Q: How can a nanobody grip a mostly helical surface where oily side chains lie among charged ones? The target is a MerR family transcriptional regulator from Actinomycetes.

Target: MNATELLATDRRAAIAAHHPELEPIDPDLLCLLELPDDLPEQLSIAEASELTGLTAHTLRYYERIGLVDVRRDTAGYRSYDRRAMARIVFISRLRASGMPIGTISHYLELVLEGDHTAPQRLALMQEHRDRIQRQLRDLQLALAVTDYKITVYGGTAAP

Starting nanobody: QVQLVESGGGLVQAGDSLRLSCAASGRTYDLLAMGWFRQAPGKERERVASILDFTDRTDYADSVKGRFTISRDNAKRTLYLQMNTLKPEDTAVYYCAAEGFYFGTYWGQGTQVTVSS

The two are predicted to dock like this:
Amino acid sequence: MNATELLATDRRAAIAAHHPELEPIDPDLLCLLELPDDLPEQLSIAEASELTGLTAHTLRYYERIGLVDVRRDTAGYRSYDRRAMARIVFISRLRASGMPIGTISHYLELVLEGDHTAPQRLALMQEHRDRIQRQLRDLQLALAVTDYKITVYGGTAAP
Amino acid sequence: QVQLVESGGGLVQAGDSLRLSCAASGRTYDLLAMGWFRQAPGKERERVASILDFTDRTDYADSVKGRFTISRDNAKRTLYLQMNTLKPEDTAVYYCAAEGFYFGTYWGQGTQVTVSS
């Protein structure tokens, strides 16, 4: 077992030990947190846009509001390295789960300010959890209605 | 996960400068922020300086503003704390810390800084 595999094993064990009340997180879901191994060392804004599914406008917006530092190459064009891409993917996933951009900014400010903001950060996470639970409930209803309609039209809804 | 190793501590006189280093290894792509904390004997650990992983935004405790500078070298995966105009009140064990969104905070073992009057 190489050092990378050992570290990945330690991370999963640490997560499980700290959150015994949680169902084990599917390892395939945890892999969504990682960038592809074959990612180019530097990406143009067009390449970053294609890989993330975000528009070039959104990528420039993240830079403009200070959520991501983006370097320039020798010709003056934006150049996204692995670190910048990881940050963009992280932000995009939070937004996709319903966290407003202003809340993401506020959370990062609280992290920067240190440990005394832990109660405020807890409140932000509790509020976000409630938002996610509402989304899950809405999707469960939509799936149930869809399954019902499939059955009404003579199909078989799969589990 | 992330391992942090501090270096650069030592015994200095009031008014001297000292530079701390923190070498980070392992999975550093998931970090939100890094920082320096200190703990003097009989006191609670306090934040000294912090820097966001996403940008160059920094923040400092009031007691060190204008004297200390946090910085990082992403190529070397190293965090620095430049400490100028040191005072006896700065005497403490200094810890490097790294915070992630999907995990808690990783801490180094600490490095002793002692400032004699």

A: It has to cover nonpolar patches while leaving charges with partners or water. All structures and outcomes here are computational predictions, not observations. Numbering runs sequentially along each chain, not by an antibody scheme. Every change is in the binder, and each mutant is built on and compared with the baseline, the best design so far.

Q: What does F54→I + D59→K + Y102→F do?

A: It ranks far worse, so the start remains the baseline. There, binder F54 in CDR2 rests against target R87, F90, I91 and L108, while binder Y102 in CDR3 meets target L33 and F90. The mutant cannot be placed reliably, leaving the cause unclear.

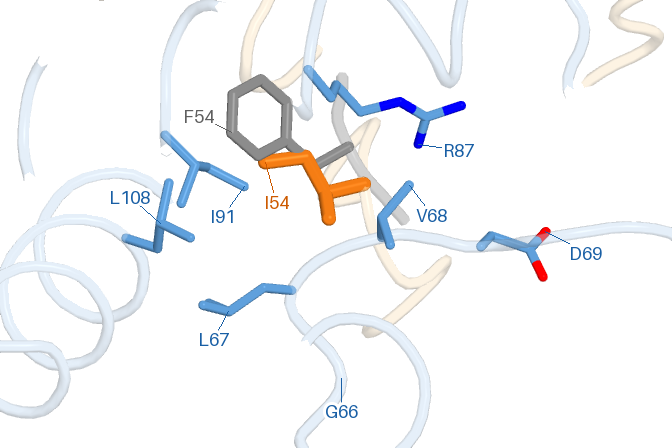
F54→I near target R87, I91 and L108, with the old side chain gray, the new one orange and target residues blue. The close-ups each come from a single predicted structure, whose polar contacts are dashed; the description keeps to bonds found in a majority of the models.

Q: And T28→H + E99→W?

A: This ranks far worse. Binder T28 in CDR1 has no stable contact, but E99 in CDR3 forms a salt bridge with target R121. Tryptophan replaces that charge with bulk, though no dependable structure shows the consequences.

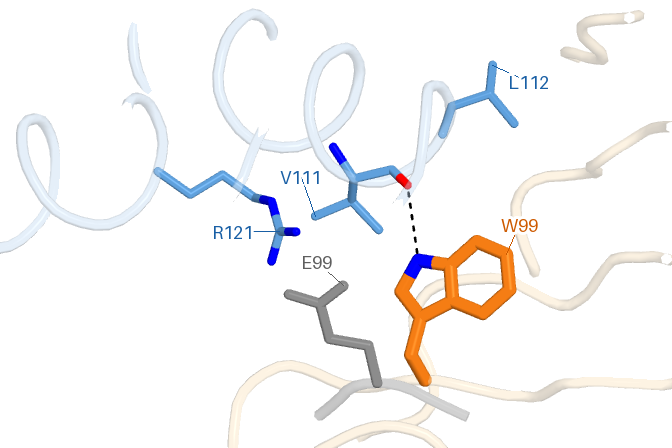
E99→W beside target V111, L112 and R121.

Q: What about R57→T + T58→L in CDR2?

A: It also ranks far worse, with an uncertain binding position. Threonine cannot reproduce binder R57's salt bridge to target E109, which may matter more than altering a residue that only grazes target L112.

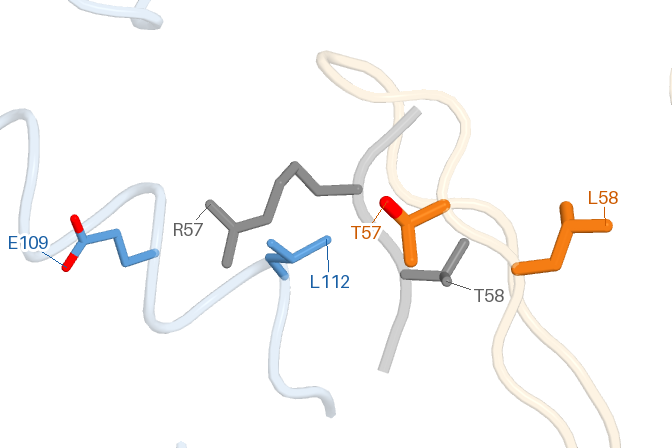
R57→T + T58→L with target E109 and L112.

Q: How does F54→I + F101→L fare?

A: It ranks better and becomes the baseline. Binder I54 keeps target R87 but gives up the ring's other contacts, while binder L101 keeps target F90 and trades L94, Y107 and M125 for A86. Binder Y29 gains target R83, and binder Y102 hydrogen-bonds to target R93, although bonds to target D69 and R121 disappear. The smaller side chains may let the loops settle differently.

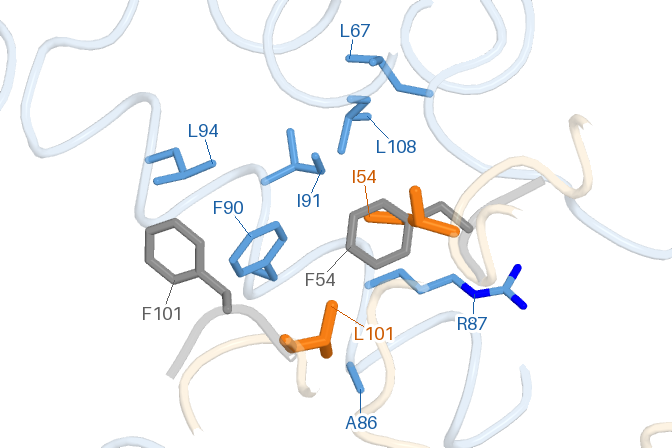
F54→I + F101→L among target A86, R87 and F90.

Q: What comes of L101→M + Y102→N?

A: The mutant ranks far worse and has no trustworthy pose. Asparagine lacks the ring that lies against target L33, F90 and R93, a plausible cost, but the flexible methionine could also contribute.

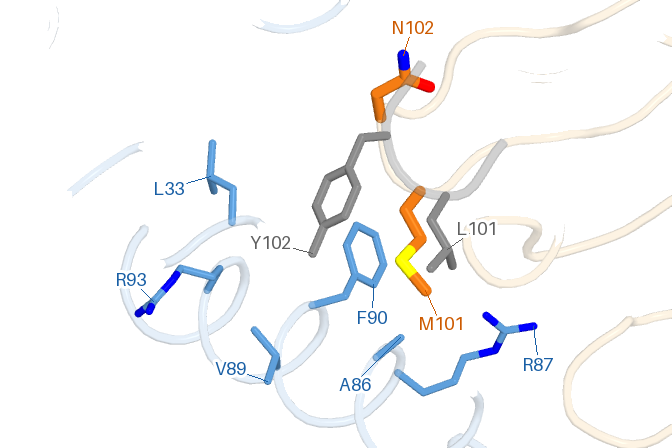
L101→M + Y102→N near target L33, A86, F90 and R93.

Q: And I51→T + Y102→F?

A: That ranks worse. Binder position 51 in CDR2 only brushes target L112 either way. Binder F102 keeps the ring contacts and adds target V89, but loses the hydrogen bond to target R93. Neither change's effect is isolated.

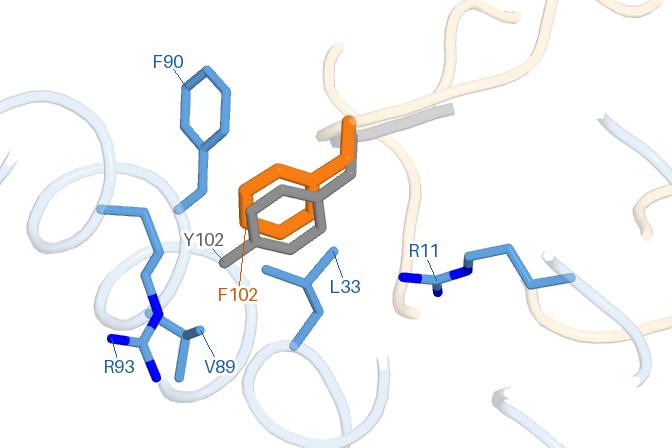
Y102→F with target L33, V89, F90 and R93.

Q: What happens with Y29→W + I51→T + T55→K?

A: It ranks far better, and all three changes carry forward. Binder W29 in CDR1 meets target R82 and R83 as tyrosine does, and its broader ring may suit arginines better. Binder K55 trades contact with target L67 for a backbone hydrogen bond to D69, while binder I54 now reaches both. Binder T51 stays marginal. The credit belongs to the combination.

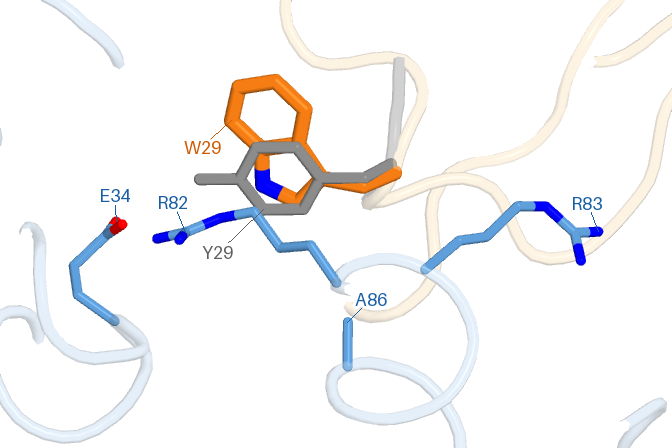
Y29→W beside target R82 and R83.

Q: How about W29→Y + L101→S?

A: It ranks worse. Tyrosine keeps target R82 and R83 and adds a hydrogen bond to target E34, but serine retains only target F90, losing A86 and R87. Reduced nonpolar coverage at either position may be responsible.

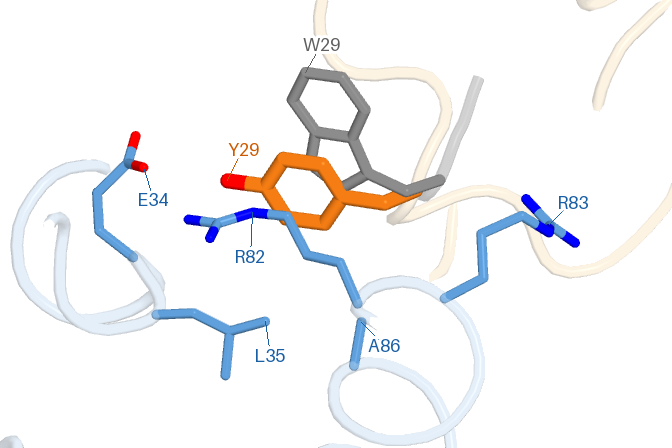
W29→Y near target E34, R82 and R83.

Q: What does R27→E + D53→Y + Y102→W give?

A: A mutant that ranks far worse, without a credible placement. In the baseline, binder R27 pairs with target E34, and binder D53 with target R83. Reversing one charge and removing the other probably hurts, and tryptophan's own effect cannot be separated out.

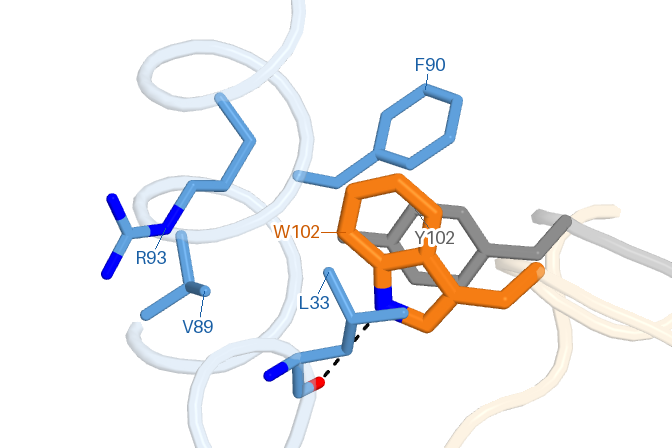
Y102→W with target L33, F90 and R93.

Q: And S50→V + Y102→M?

A: This ranks far worse too, and its geometry is unresolved. Valine lacks the hydroxyl of binder S50, a CDR2 residue that hydrogen-bonds to the backbone of target L112. Methionine offers target L33 and F90 no flat ring. Either loss could matter.

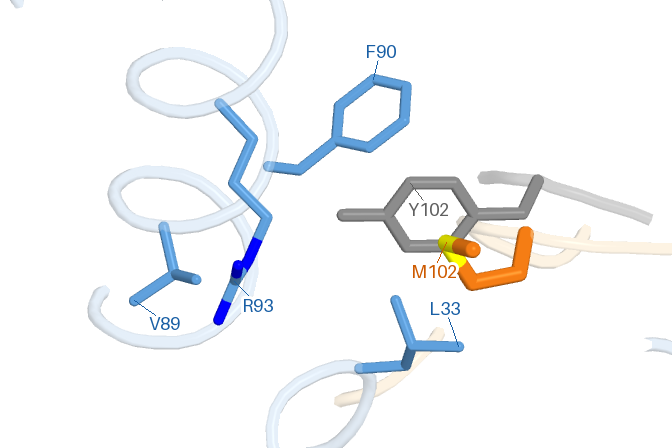
Y102→M near target L33, F90 and R93.

Q: Where does L52→T + D53→K land?

A: It ranks far worse, with no reliable complex to inspect. Threonine would offer less oily surface to target L108 and L112, and lysine would put a positive charge where target R83 has an acidic partner.

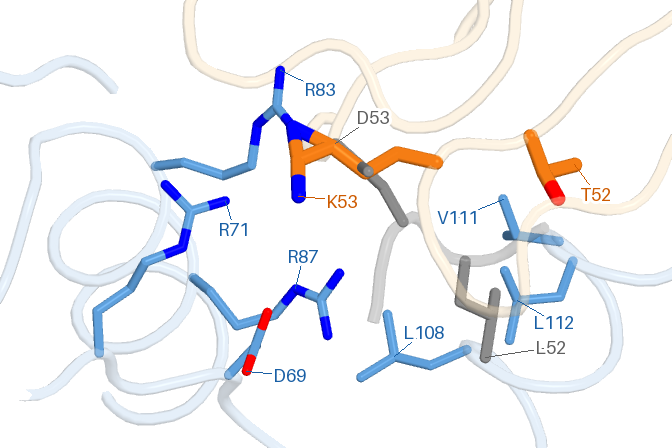
L52→T + D53→K among target R83, L108 and L112.

Q: What about D59→L + E99→Y?

A: The pair ranks far worse. Binder L59 adds contact with target E113, and binder Y99 lies against target Y107 and V111, keeping a hydrogen bond to the former but losing the salt bridge to target R121. These contacts do not explain so large a drop.

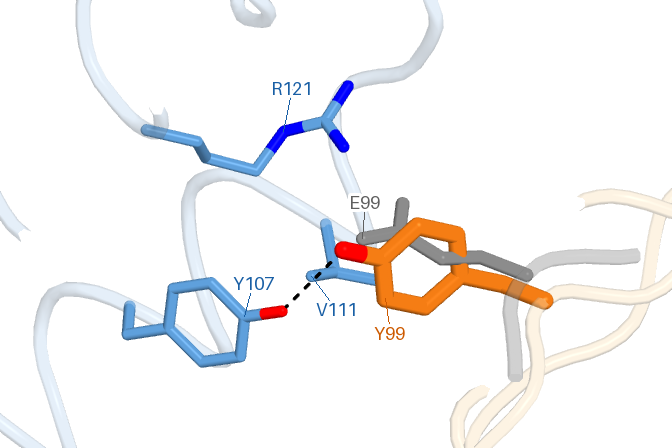
E99→Y beside target Y107, V111 and R121.

Q: And D59→K + Y102→W?

A: It ranks better, making a new baseline. Binder K59 still touches target L112 and now forms salt bridges with target E109 and E113, plausibly a better charge match than aspartate. Binder W102 covers target L33, F90 and R93 without tyrosine's hydrogen bond. Binder F37 and F103 gain target G114 and I15 respectively, while the bridge to target R121 goes. Both changes appear in earlier losing mutants, so context matters.

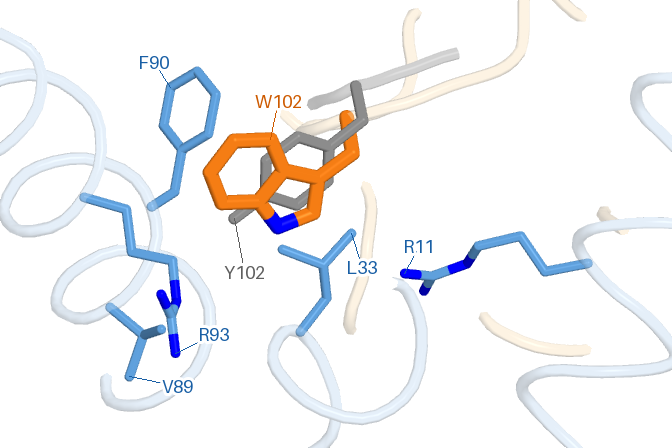
Y102→W among target R11, L33, F90 and R93.

Q: How does T51→R + L101→I + F103→H do?

A: It ranks far worse. Binder F103 in CDR3 nestles among target R11, I15, I25, L30 and L33, whereas histidine reaches only R11. Uncovering that oily patch is a likely cost, though binder I101 also loses target R87 and binder L32 leaves target L108 and V111. Binder R51 remains peripheral.

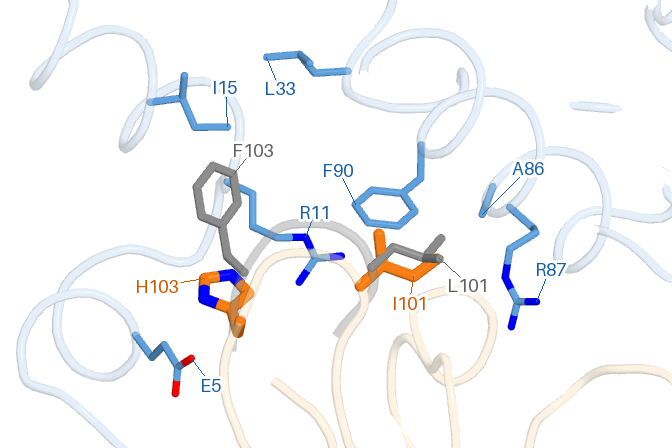
L101→I + F103→H near target R11, I15, L33 and F90.

Q: What of I54→H + T58→M?

A: This one ranks worse. Histidine hydrogen-bonds to the backbone of target D69 but loses isoleucine's contacts with target G66, L67 and R87, perhaps a poor exchange. Binder position 58 still only skims target L112.

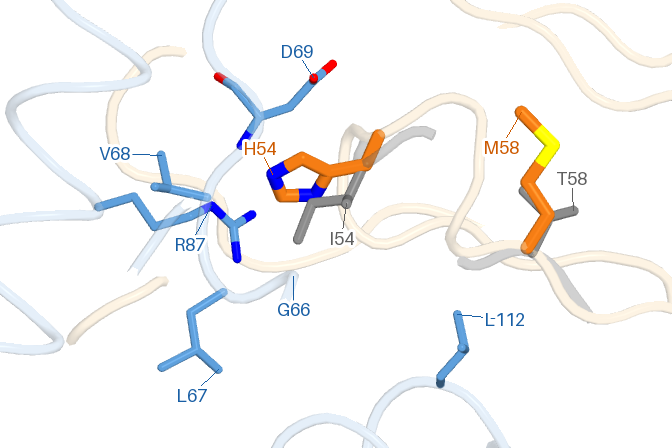
I54→H + T58→M with target L67, D69, R87 and L112.

Q: And W29→F + W102→L?

A: It ranks far worse. Binder F29 keeps target R82 and R83, but binder L102 leaves target F90 and R93, touching R11 and L33. Neighboring binder F103 loses target I15, I25 and L30, suggesting that a large ring at 102 helps position the loop.

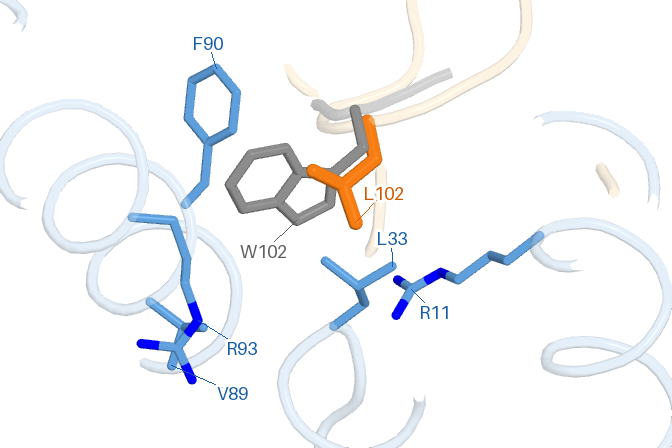
W102→L near target R11, L33, F90 and R93.

Q: What follows from L32→E + S50→G + K55→R?

A: The mutant ranks far worse, and its placement is doubtful. Glutamate would bring charge to where binder L32 in CDR1 meets target L108 and V111, while glycine removes the hydroxyl near target L112. Arginine preserves the positive charge, but its effect is unknown.

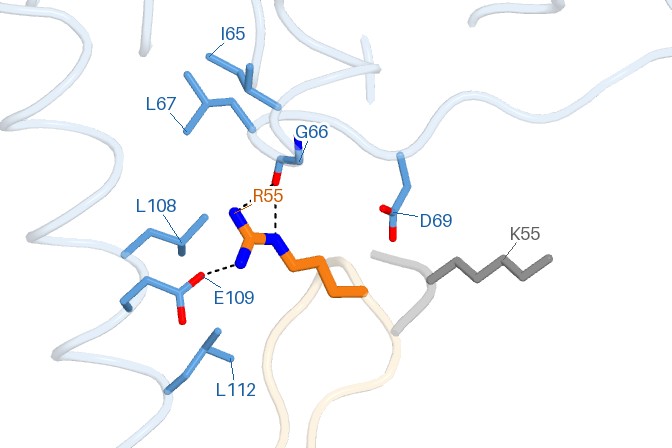
K55→R beside target G66, L67 and D69.

Q: Which design is best overall?

A: The one carrying Y29→W + I51→T + F54→I + T55→K + D59→K + F101→L + Y102→W. It ranks far better than the start, with a confidently predicted interface.

Final nanobody: QVQLVESGGGLVQAGDSLRLSCAASGRTWDLLAMGWFRQAPGKERERVASTLDIKDRTKYADSVKGRFTISRDNAKRTLYLQMNTLKPEDTAVYYCAAEGLWFGTYWGQGTQVTVSS

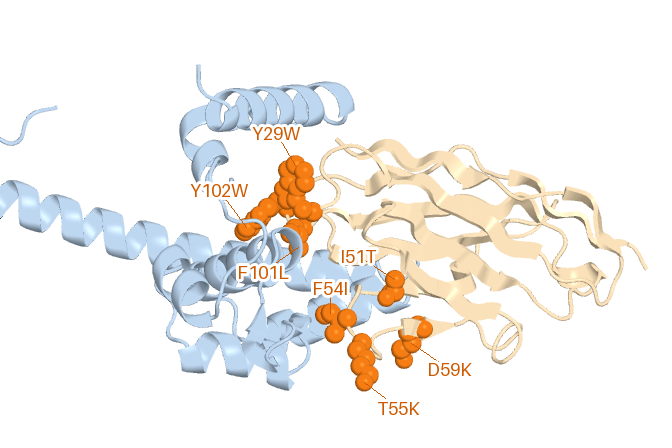
The whole final complex, with the target pale blue, the binder pale orange and side chains that differ from the start as orange spheres.

Q: What does this target want from a binder?

A: The predictions favor nonpolar contacts bordered by matched charges, though grouped changes make each assignment an inference. In CDR3, they favor leucine at 101 against target A86 and F90, a large aromatic at 102 against target L33, F90 and R93, and phenylalanine at 103 against target I15, I25 and L30. Binder W29 covers target R82 and R83, while aliphatic binder L32, L52 and I54 cover the area around target L108 and L67.

Among polar contacts, they favor binder R27 facing target E34, binder D53 facing target R83, and binder R57 and K59 facing the target's E109 and E113 patch. Binder S50 and K55 supply hydrogen bonds to target L112 and D69 respectively. They disfavor combinations that remove or reverse those paired charges, make the oily positions polar, or take the ring from binder position 102.